Putative Se/S carrier protein-like domain-containing protein (Clostridiaceae): nanobody design notes

The target is a putative Se/S carrier protein-like domain-containing protein from Clostridiaceae.

Target sequence: MDNYFIIVFNNTHNAIEGEKTLKKENIAVTIMPTPSQITQSCGISIKFEEKDLNIIENMVQEEKLHIKNIYNKKEGQFIKII
Starting nanobody, the first parent sequence, numbered straight along the chain: DVQLVESGGGLVQPGGSLRLSCAYSGSTDGIRELDWYRQAPGKERELVAGIPSEKYSYADSTNYADSVKGRFTISRDSAKNTVYLQMNSLKPEDTAVYYCNAVSIRGGKLYQYWGQGTQVTVSS

Folding the sequences together gives this model.
């Protein structure tokens, strides 16, 4: 099933720091290449599952993560949610 | 393993230009991003510019630190496995060791590879 979420970043530094922060909070993430449909982002993205969406959104709001956007991959399409 | 070798550093007067090169080799298939960092004496290493790998050639996703926008240009020649940093309008504040960095993804994990660095000195 391909319903998942992806964090995209403005640069590599933010992506690397994002991975470290999420792992410190014991959130299961997978590093993946940024999909070709998403432009003006660095080539490194982080995939996560719906169960972690609320905590990750709170971390973004609290500026614990510095991201460009979050997308939901659903039915072959990337839908921006932040 | 990815090997990176920087070249092109040197001494230049303020307002001058330099072009840095980074030749990369080895297991390059997994590279997703190529970046330039720099480190000035007594300062932390900072990201200067980044460019996605050729596999994402339709993504207009070069990125720059605010301090170098409009003066520096990152580019790539994939036939030569080389990344360039064109540095124009150089300032004394640009004095640093410049490092090439490759970011690779394998098995859902992130790997970084670093060159040895090349010195850029901007001084009268």
């Amino acid at each position: 099933m391909d319903n998942y979420f992806i964090i995209v970043f403005n640069n590599t530094h933010n992506a690397i720091e994002g991975e470290k922060t999420l792992k410190k909070e014991n959130i299961a993430v997978t590093i993946m290449p940024t999909p070709s449909q998403i432009t003006q982002s660095c080539g490194i993205s982080i995939k996560f599952e719906e169960k972690d969406l609320n905590i990750i959104e709170n971390m973004v709001q609290e500026e614990k993560l510095h991201i460009k956007n979050i997308y939901n991959k659903k039915e072959g399409q990337f839908i921006k949610i932040i | 393993d990815v090997q990176l070798v920087e070249s092109g550093g040197g001494l230049v007067q303020p307002g001058g230009s330099l072009r840095l090169s980074c030749a990369y080799s080895g297991s390059t298939d997994g590279i997703r991003e190529l970046d330039w960092y720099r480190q000035a004496p007594g300062k932390e290493r900072e990201l200067v510019a980044g460019i996605p790998s050729e596999k994402y050639s339709y993504a207009d996703s070069t990125n720059y630190a605010d301090s170098v926008k409009g003066r520096f240009t990152i580019s790539r020649d994939s036939a030569k496995n080389t990344v360039y940093l064109q540095m124009n309008s150089l300032k004394p504040e640009d004095t640093a060791v410049y490092y090439c960095n490759a970011v690779s993804i394998r098995g859902g994990k992130l790997y970084q590879y670093w060159g040895q660095g090349t010195q850029v000195t901007v001084s009268s």

All structures and binding effects described here come from computation; none has been measured in a laboratory.

The first design carries R32P/G108L, one substitution in CDR1 and one in CDR3, and is predicted to impair binding. In the parent sequence, the binder's Arg32 lies against Pro33 and Ile44 of the target, while the backbone of Gly108 hydrogen-bonds with the backbone of target Ile31. The model gives no trustworthy placement for the new side chains, so what replaces these contacts is unknown. Proline is rigid and leucine far bulkier than glycine, so either may disturb its loop, but the pair cannot be separated. The parent sequence stays as it was.

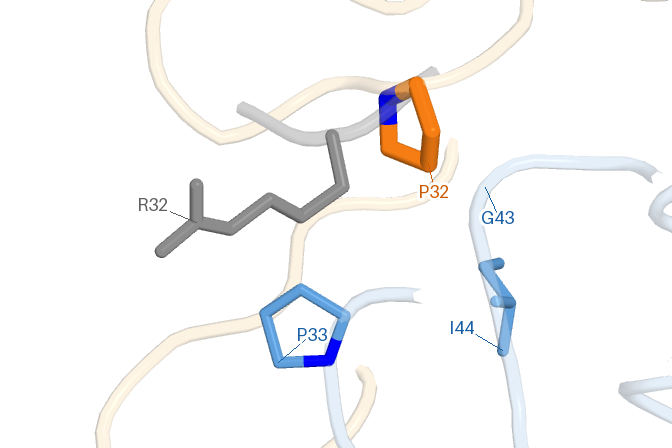
Close-up of R32P, with the old side chain in gray, the new one in orange and target residues Pro33, Gly43 and Ile44 in blue. Only one of the repeated predictions is pictured each time, with dashes for its possible hydrogen bonds; the description keeps to bonds found in a majority of the models.

The next design joins two CDR3 neighbours, K109Y/L110F, and is predicted to impair binding strongly. Lys109 has only a marginal contact with target Ile31, but Leu110 packs against target Ile16 and Ile31. Neither new aromatic residue is placed with confidence. Phenylalanine is as greasy as leucine but larger, so a poor fit is a reasonable inference, though the tyrosine beside it may share the blame. Neither substitution is kept.

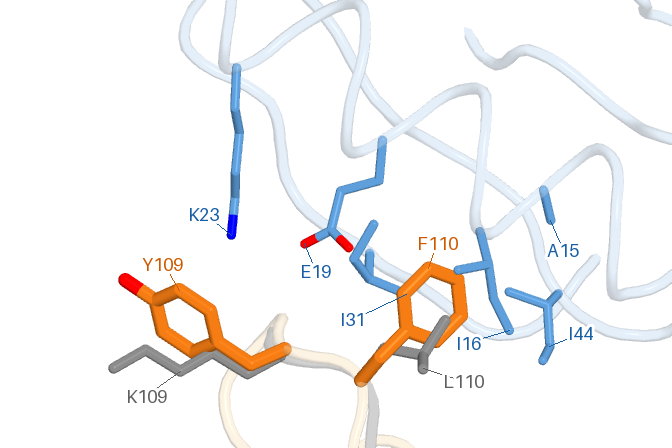
Close-up of K109Y/L110F with target residues Ala15, Ile16, Glu19, Lys23, Ile31 and Ile44.

E33D shortens an acidic CDR1 side chain, and with it the modelled interface improves. Glu33 sits against target Cys42 and its side chain hydrogen-bonds to the backbone of target Gly43. Asp33 keeps both interactions and also touches target Thr12. Elsewhere, the binder's Leu47 now reaches target His13, and Val103 reaches Thr12. The shorter acid probably fits more closely while keeping its charge. E33D is carried forward, and the parent sequence now has Asp33.

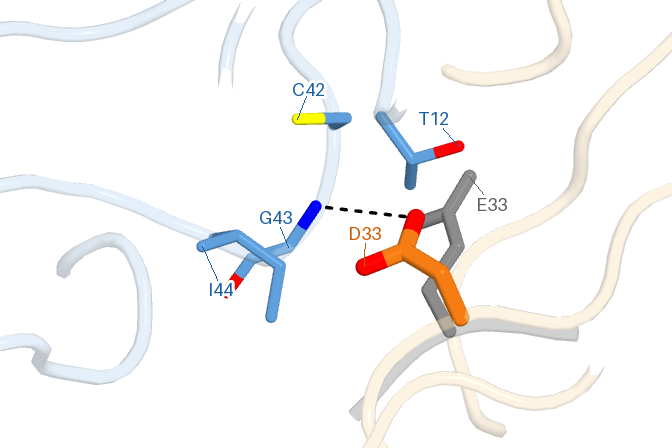
Close-up of E33D with target residues Thr12, Cys42, Gly43 and Ile44.

I105L/G108N changes two CDR3 positions, and the modelled interface deteriorates. Ile105 packs on target Ile31, Met32, Pro33 and Ile44; Leu105 keeps all of these except Ile44. Asn108 replaces the backbone pairing of Gly108 with a side-chain hydrogen bond to the backbone of Ile31, and it also packs on target Thr30. The lost contact with Ile44 may contribute, since leucine branches differently from isoleucine, but the design does not show which substitution does the harm. The parent sequence keeps Ile105 and Gly108.

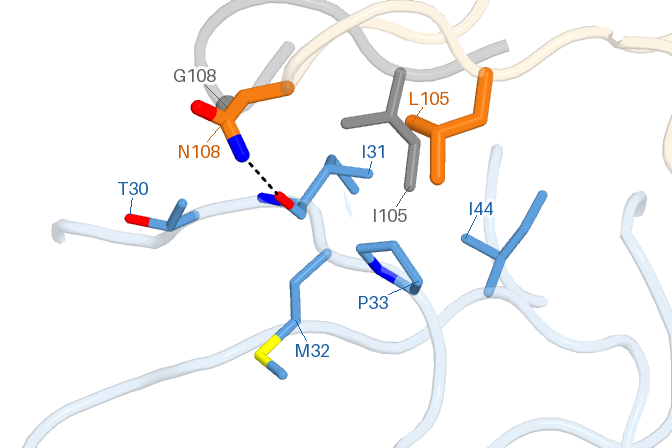
Close-up of I105L/G108N with target residues Thr30, Ile31, Met32, Pro33 and Ile44.

D33G/Y56E, in CDR1 and CDR2, is predicted to impair binding. Asp33 loses its contact with target Cys42 and its hydrogen bond to Gly43, leaving glycine only faintly near Thr12. Tyr56 had packed on target Pro33, and Glu56 makes no lasting contact. The whole pose shifts: the binder's Asp35 lets go of Thr12 and Leu47 leaves Asn11, while Tyr37 gains a hydrogen bond to His13 and Val103 packs on Ile16. Glycine has no side chain to replace aspartate's interactions, a likely part of the loss, but the effect of Y56E is not isolated. The parent sequence is unchanged.

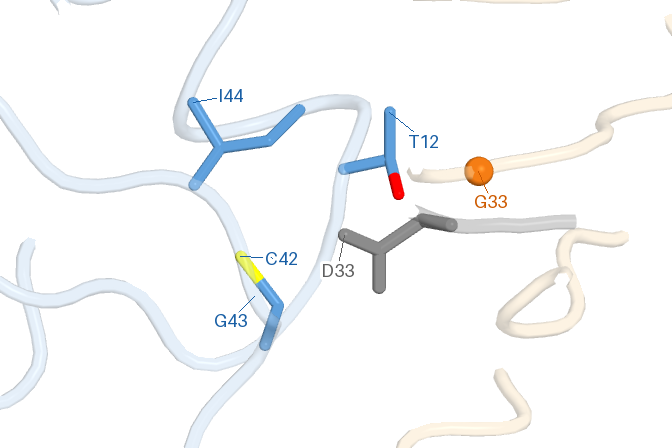
Close-up of D33G with target residues Thr12, Cys42, Gly43 and Ile44.

L110R puts a long, positively charged side chain in the CDR3 position that packs on target Ile16 and Ile31. It is predicted to impair binding strongly. The model offers no reliable pose for Arg110, so its contacts cannot be read. The likeliest reason is that a charged group is poorly suited to a spot lined by isoleucines. Leu110 remains in the parent sequence.

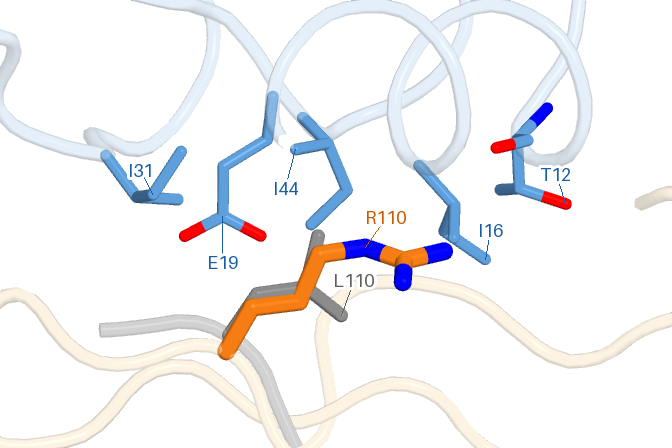
Close-up of L110R, the variant laid onto the earlier design's pose, with target residues Thr12, Ile16, Glu19, Ile31 and Ile44.

D35T, in CDR1, is predicted to impair binding. Asp35 both hydrogen-bonds to target Thr12 and packs against it; Thr35 is left with little more than a glancing contact. The neighbouring Asp33 picks up a hydrogen bond to Thr12, but this does not make up for the change. Threonine is polar yet uncharged, so the loss of the acidic group is a plausible cause. Asp35 stays.

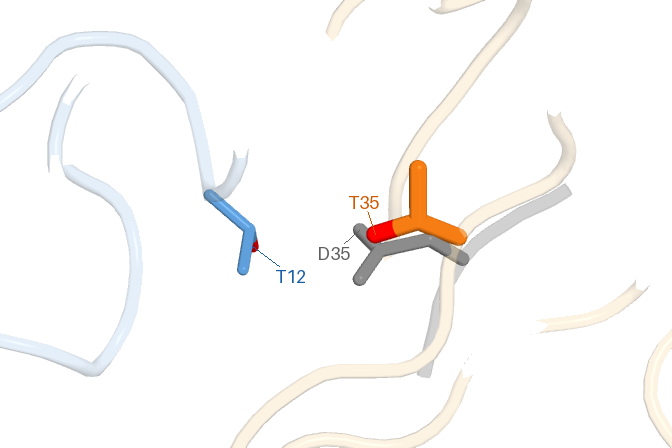
Close-up of D35T with target residue Thr12.

With R32Y, a CDR1 substitution of a charged side chain by an aromatic one, the modelled interface deteriorates. Tyr32 still packs on target Pro33 and Ile44, just as Arg32 does. The recorded difference lies next door, where Asp33 no longer packs on Thr12. That may matter, but the contacts at position 32 itself do not explain the result. The parent sequence retains Arg32.

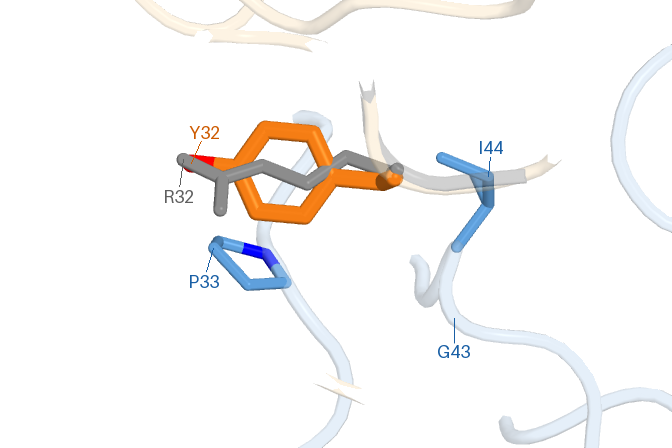
Close-up of R32Y with target residues Pro33, Gly43 and Ile44.

D35E keeps the acidic group in CDR1 but makes the side chain longer, and it is predicted to impair binding strongly. Asp35 hydrogen-bonds to and packs on target Thr12, whereas Glu35 has no dependable modelled position. Because the charge is the same, the added length is the natural suspect. The substitution is not carried forward.

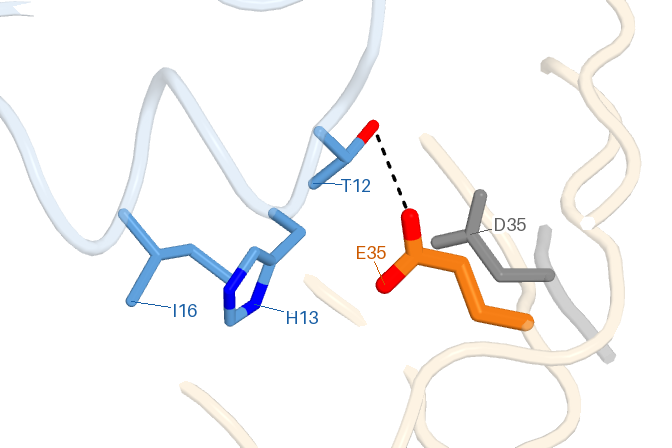
Close-up of D35E with target residues Thr12, His13 and Ile16.

Y56V trades a large aromatic side chain in CDR2 for a small greasy one, and predicted binding stays about the same. Tyr56 packs on target Pro33; Val56 has no steady contact with the target, and nearby Tyr58 also loses its packing on Ser36. The tyrosine's contact therefore seems to add little here. With no gain to keep, the parent sequence still has Tyr56.

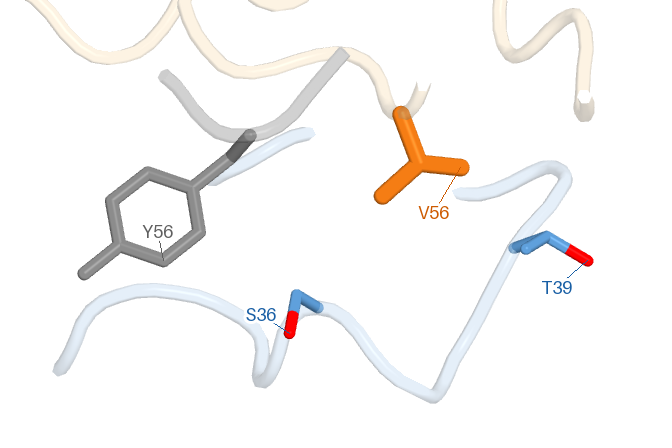
Close-up of Y56V, the old binder laid onto the new pose, with target residues Ser36 and Thr39.

D33A removes the carboxylate at the CDR1 position where Asp33 touches target Thr12 and Cys42 and hydrogen-bonds to the backbone of Gly43. It is predicted to impair binding strongly. Ala33 is not placed reliably in the model, but alanine's side chain cannot form that hydrogen bond, which offers a simple explanation. Here the substitution stands alone, so the effect belongs to position 33. Asp33 is retained.

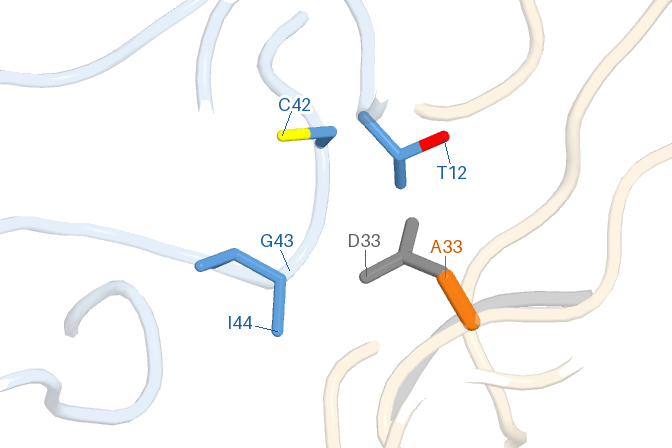
Close-up of D33A, the variant laid onto the earlier design's pose, with target residues Thr12, Cys42, Gly43 and Ile44.

L110K, back in CDR3, is likewise predicted to impair binding strongly. Leu110 packs on target Ile16 and Ile31, and the model cannot settle Lys110 in its place. As with arginine, a positive charge probably pays a price among greasy neighbours. The parent sequence continues with Leu110.

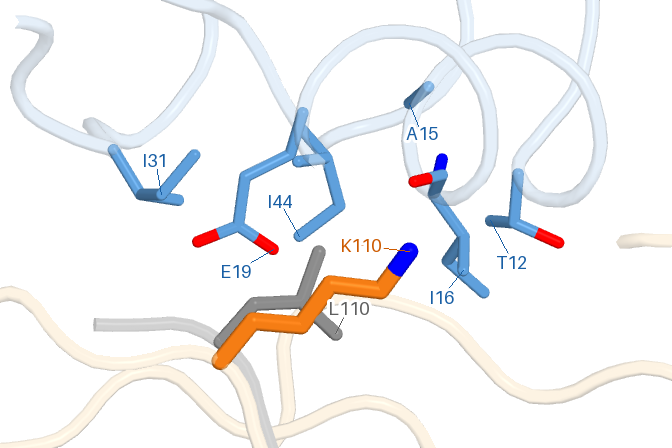
Close-up of L110K, the variant laid onto the earlier design's pose, with target residues Thr12, Ala15, Ile16, Glu19, Ile31 and Ile44.

I105V trims a greasy CDR3 side chain slightly and leaves predicted binding essentially unchanged. Val105 still packs on target Ile31, Met32 and Ile44, losing only the contact with Pro33. The two side chains are similar in shape and character, which fits the small effect. Ile105 remains in the parent sequence.

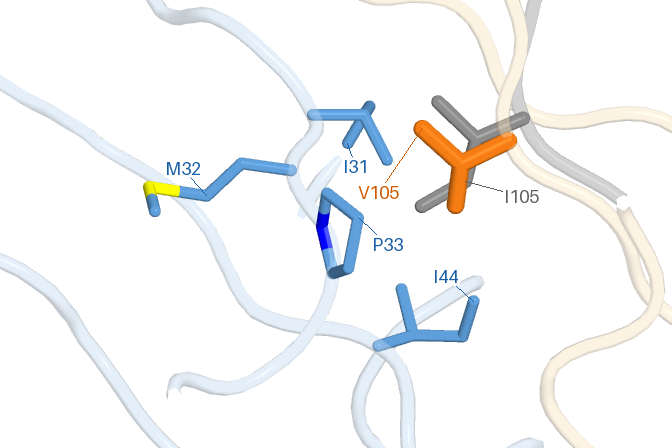
Close-up of I105V with target residues Ile31, Met32, Pro33 and Ile44.

Q112S, near the end of CDR3, is predicted to impair binding. Gln112 packs on target Ile16, and Ser112 has no steady contact with the target. Serine is shorter, so it probably cannot cover the same surface. Gln112 is kept.

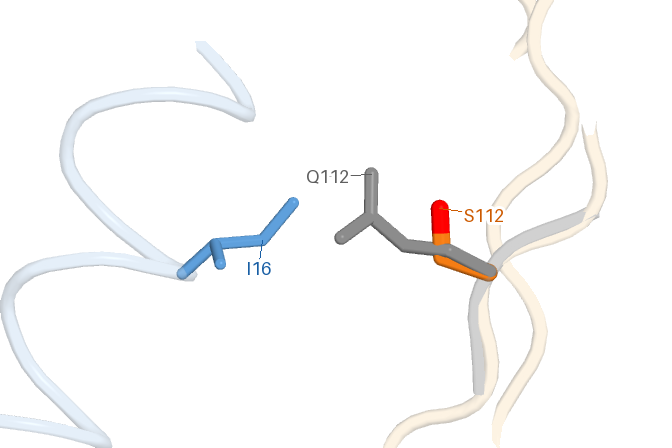
Close-up of Q112S with target residue Ile16.

R32D reverses the charge at this CDR1 position, yet the modelled interface ranks about level with the parent sequence. Asp32 only grazes target Pro33 and gives up Ile44. Asp33 also loses Thr12 and Cys42, and Val103 loses Thr12. In return, the side chain of Ser57 hydrogen-bonds to the backbone of Ser36, and Tyr58 packs on Thr34 and Gly43. These gains may offset the losses. Arg32 stays in the parent sequence.

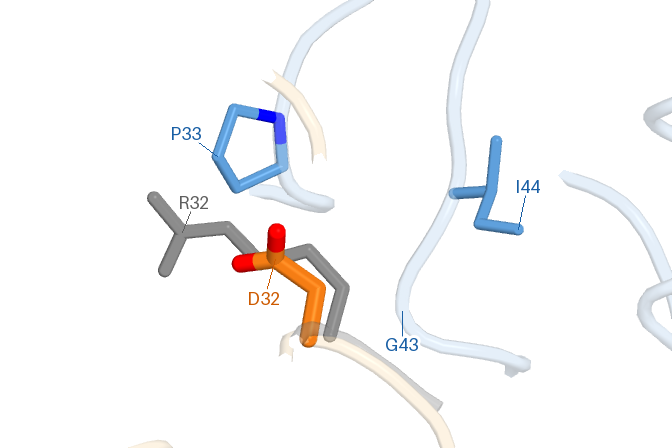
Close-up of R32D with target residues Pro33, Gly43 and Ile44.

G108N/L110I, both in CDR3, is predicted to improve binding by a large margin. The side chain of Asn108 hydrogen-bonds to the backbone of target Val29 and Ile31, while its own backbone hydrogen-bonds to Lys23. Ile110 keeps the packing on Ile16 and Ile31, adds Glu19 and Ile44, and forms a backbone hydrogen bond to Glu19. Asparagine supplies a polar side chain that glycine lacks, and isoleucine keeps position 110 greasy, but how the gain divides between them is unknown. Both are carried forward, so the parent sequence now has Asp33, Asn108 and Ile110.

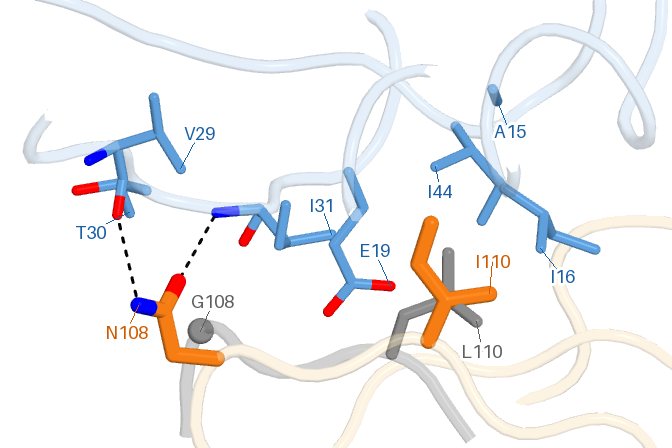
Close-up of G108N/L110I with target residues Ala15, Ile16, Glu19, Val29, Thr30, Ile31 and Ile44.

I105V returns on this new parent sequence, and now it is predicted to impair binding. Ile105 packs on target Ile31, Met32, Pro33 and Ile44, but Val105 holds on to Ile31 alone. The smaller side chain probably covers less of the greasy surface. The same substitution cost little before, so its effect depends on the surrounding loop. Ile105 stays.

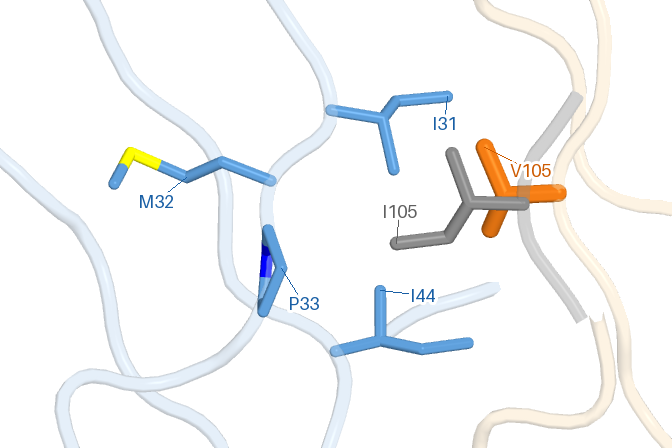
Close-up of I105V with target residues Ile31, Met32, Pro33 and Ile44.

D35E is also repeated on the new parent sequence, and the modelled interface again deteriorates severely. This time Glu35 is placed, and it still hydrogen-bonds to and packs on target Thr12. Away from the substitution, the framework residue Asn63 loses its packing on Asn11. Those contacts do not account for so large a drop; the extra length of glutamate remains a suspicion only. The parent sequence keeps Asp35.

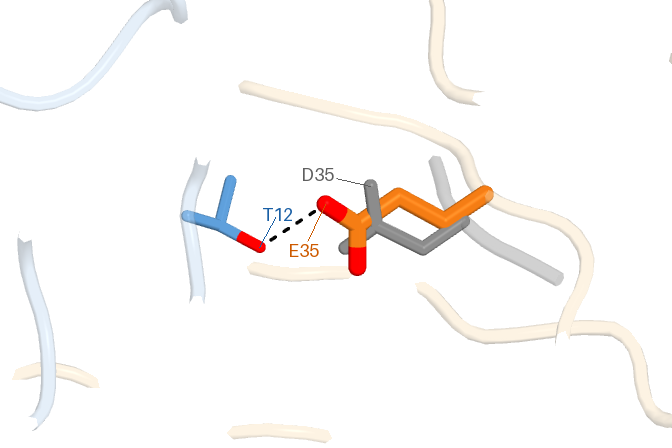
Close-up of D35E with target residue Thr12.

The overall best design is therefore the starting nanobody with E33D/G108N/L110I, predicted to bind far better than the start.

Best sequence: DVQLVESGGGLVQPGGSLRLSCAYSGSTDGIRDLDWYRQAPGKERELVAGIPSEKYSYADSTNYADSVKGRFTISRDSAKNTVYLQMNSLKPEDTAVYYCNAVSIRGNKIYQYWGQGTQVTVSS

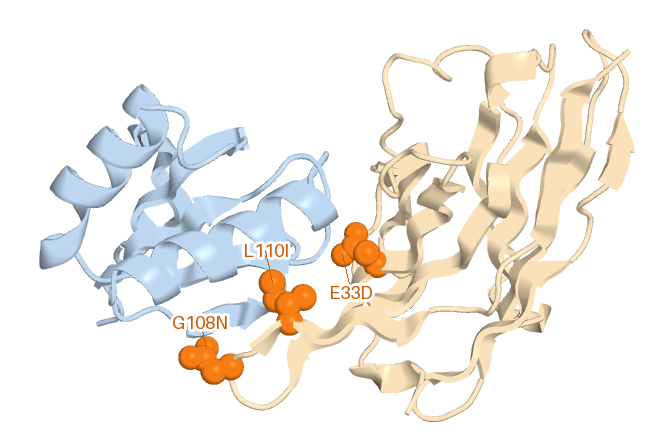
The whole final complex, with the target in pale blue, the binder in pale orange and the side chains that differ from the start as orange spheres.

What this target wants from a binder, as far as the predictions go, is a pair of short acids in CDR1 and a well-fitted, mostly greasy CDR3. At position 33, aspartate is favored over glutamate, and alanine is strongly disfavored; the side chain should reach the backbone of target Gly43 and sit by Thr12 and Cys42. At position 35, aspartate beside Thr12 is favored, while threonine and especially glutamate are not. Keeping the contact with Thr12 is evidently not enough.

In CDR3, position 110 calls for an uncharged, greasy side chain against target Ile16 and Ile31. Lysine and arginine are best avoided there; phenylalanine is doubtful, having been modelled only alongside K109Y. Isoleucine appears in the best design, but always together with Asn108. Asparagine at 108 accompanies a loss beside Leu105 and a large gain beside Ile110, so its value depends on its partners. Isoleucine is the safest choice at 105, where it covers Ile31, Met32, Pro33 and Ile44. Glutamine at 112 is favored over serine for its packing on Ile16.

Other positions look more forgiving or remain open. Tyr56 can become valine with little predicted change. Arg32 can become aspartate at little cost, though tyrosine is disfavored, so contacts there are a poor guide. Leu47, Asn63 and Val103 touch the target in the final model, but no substitution has probed them, and their importance is unknown.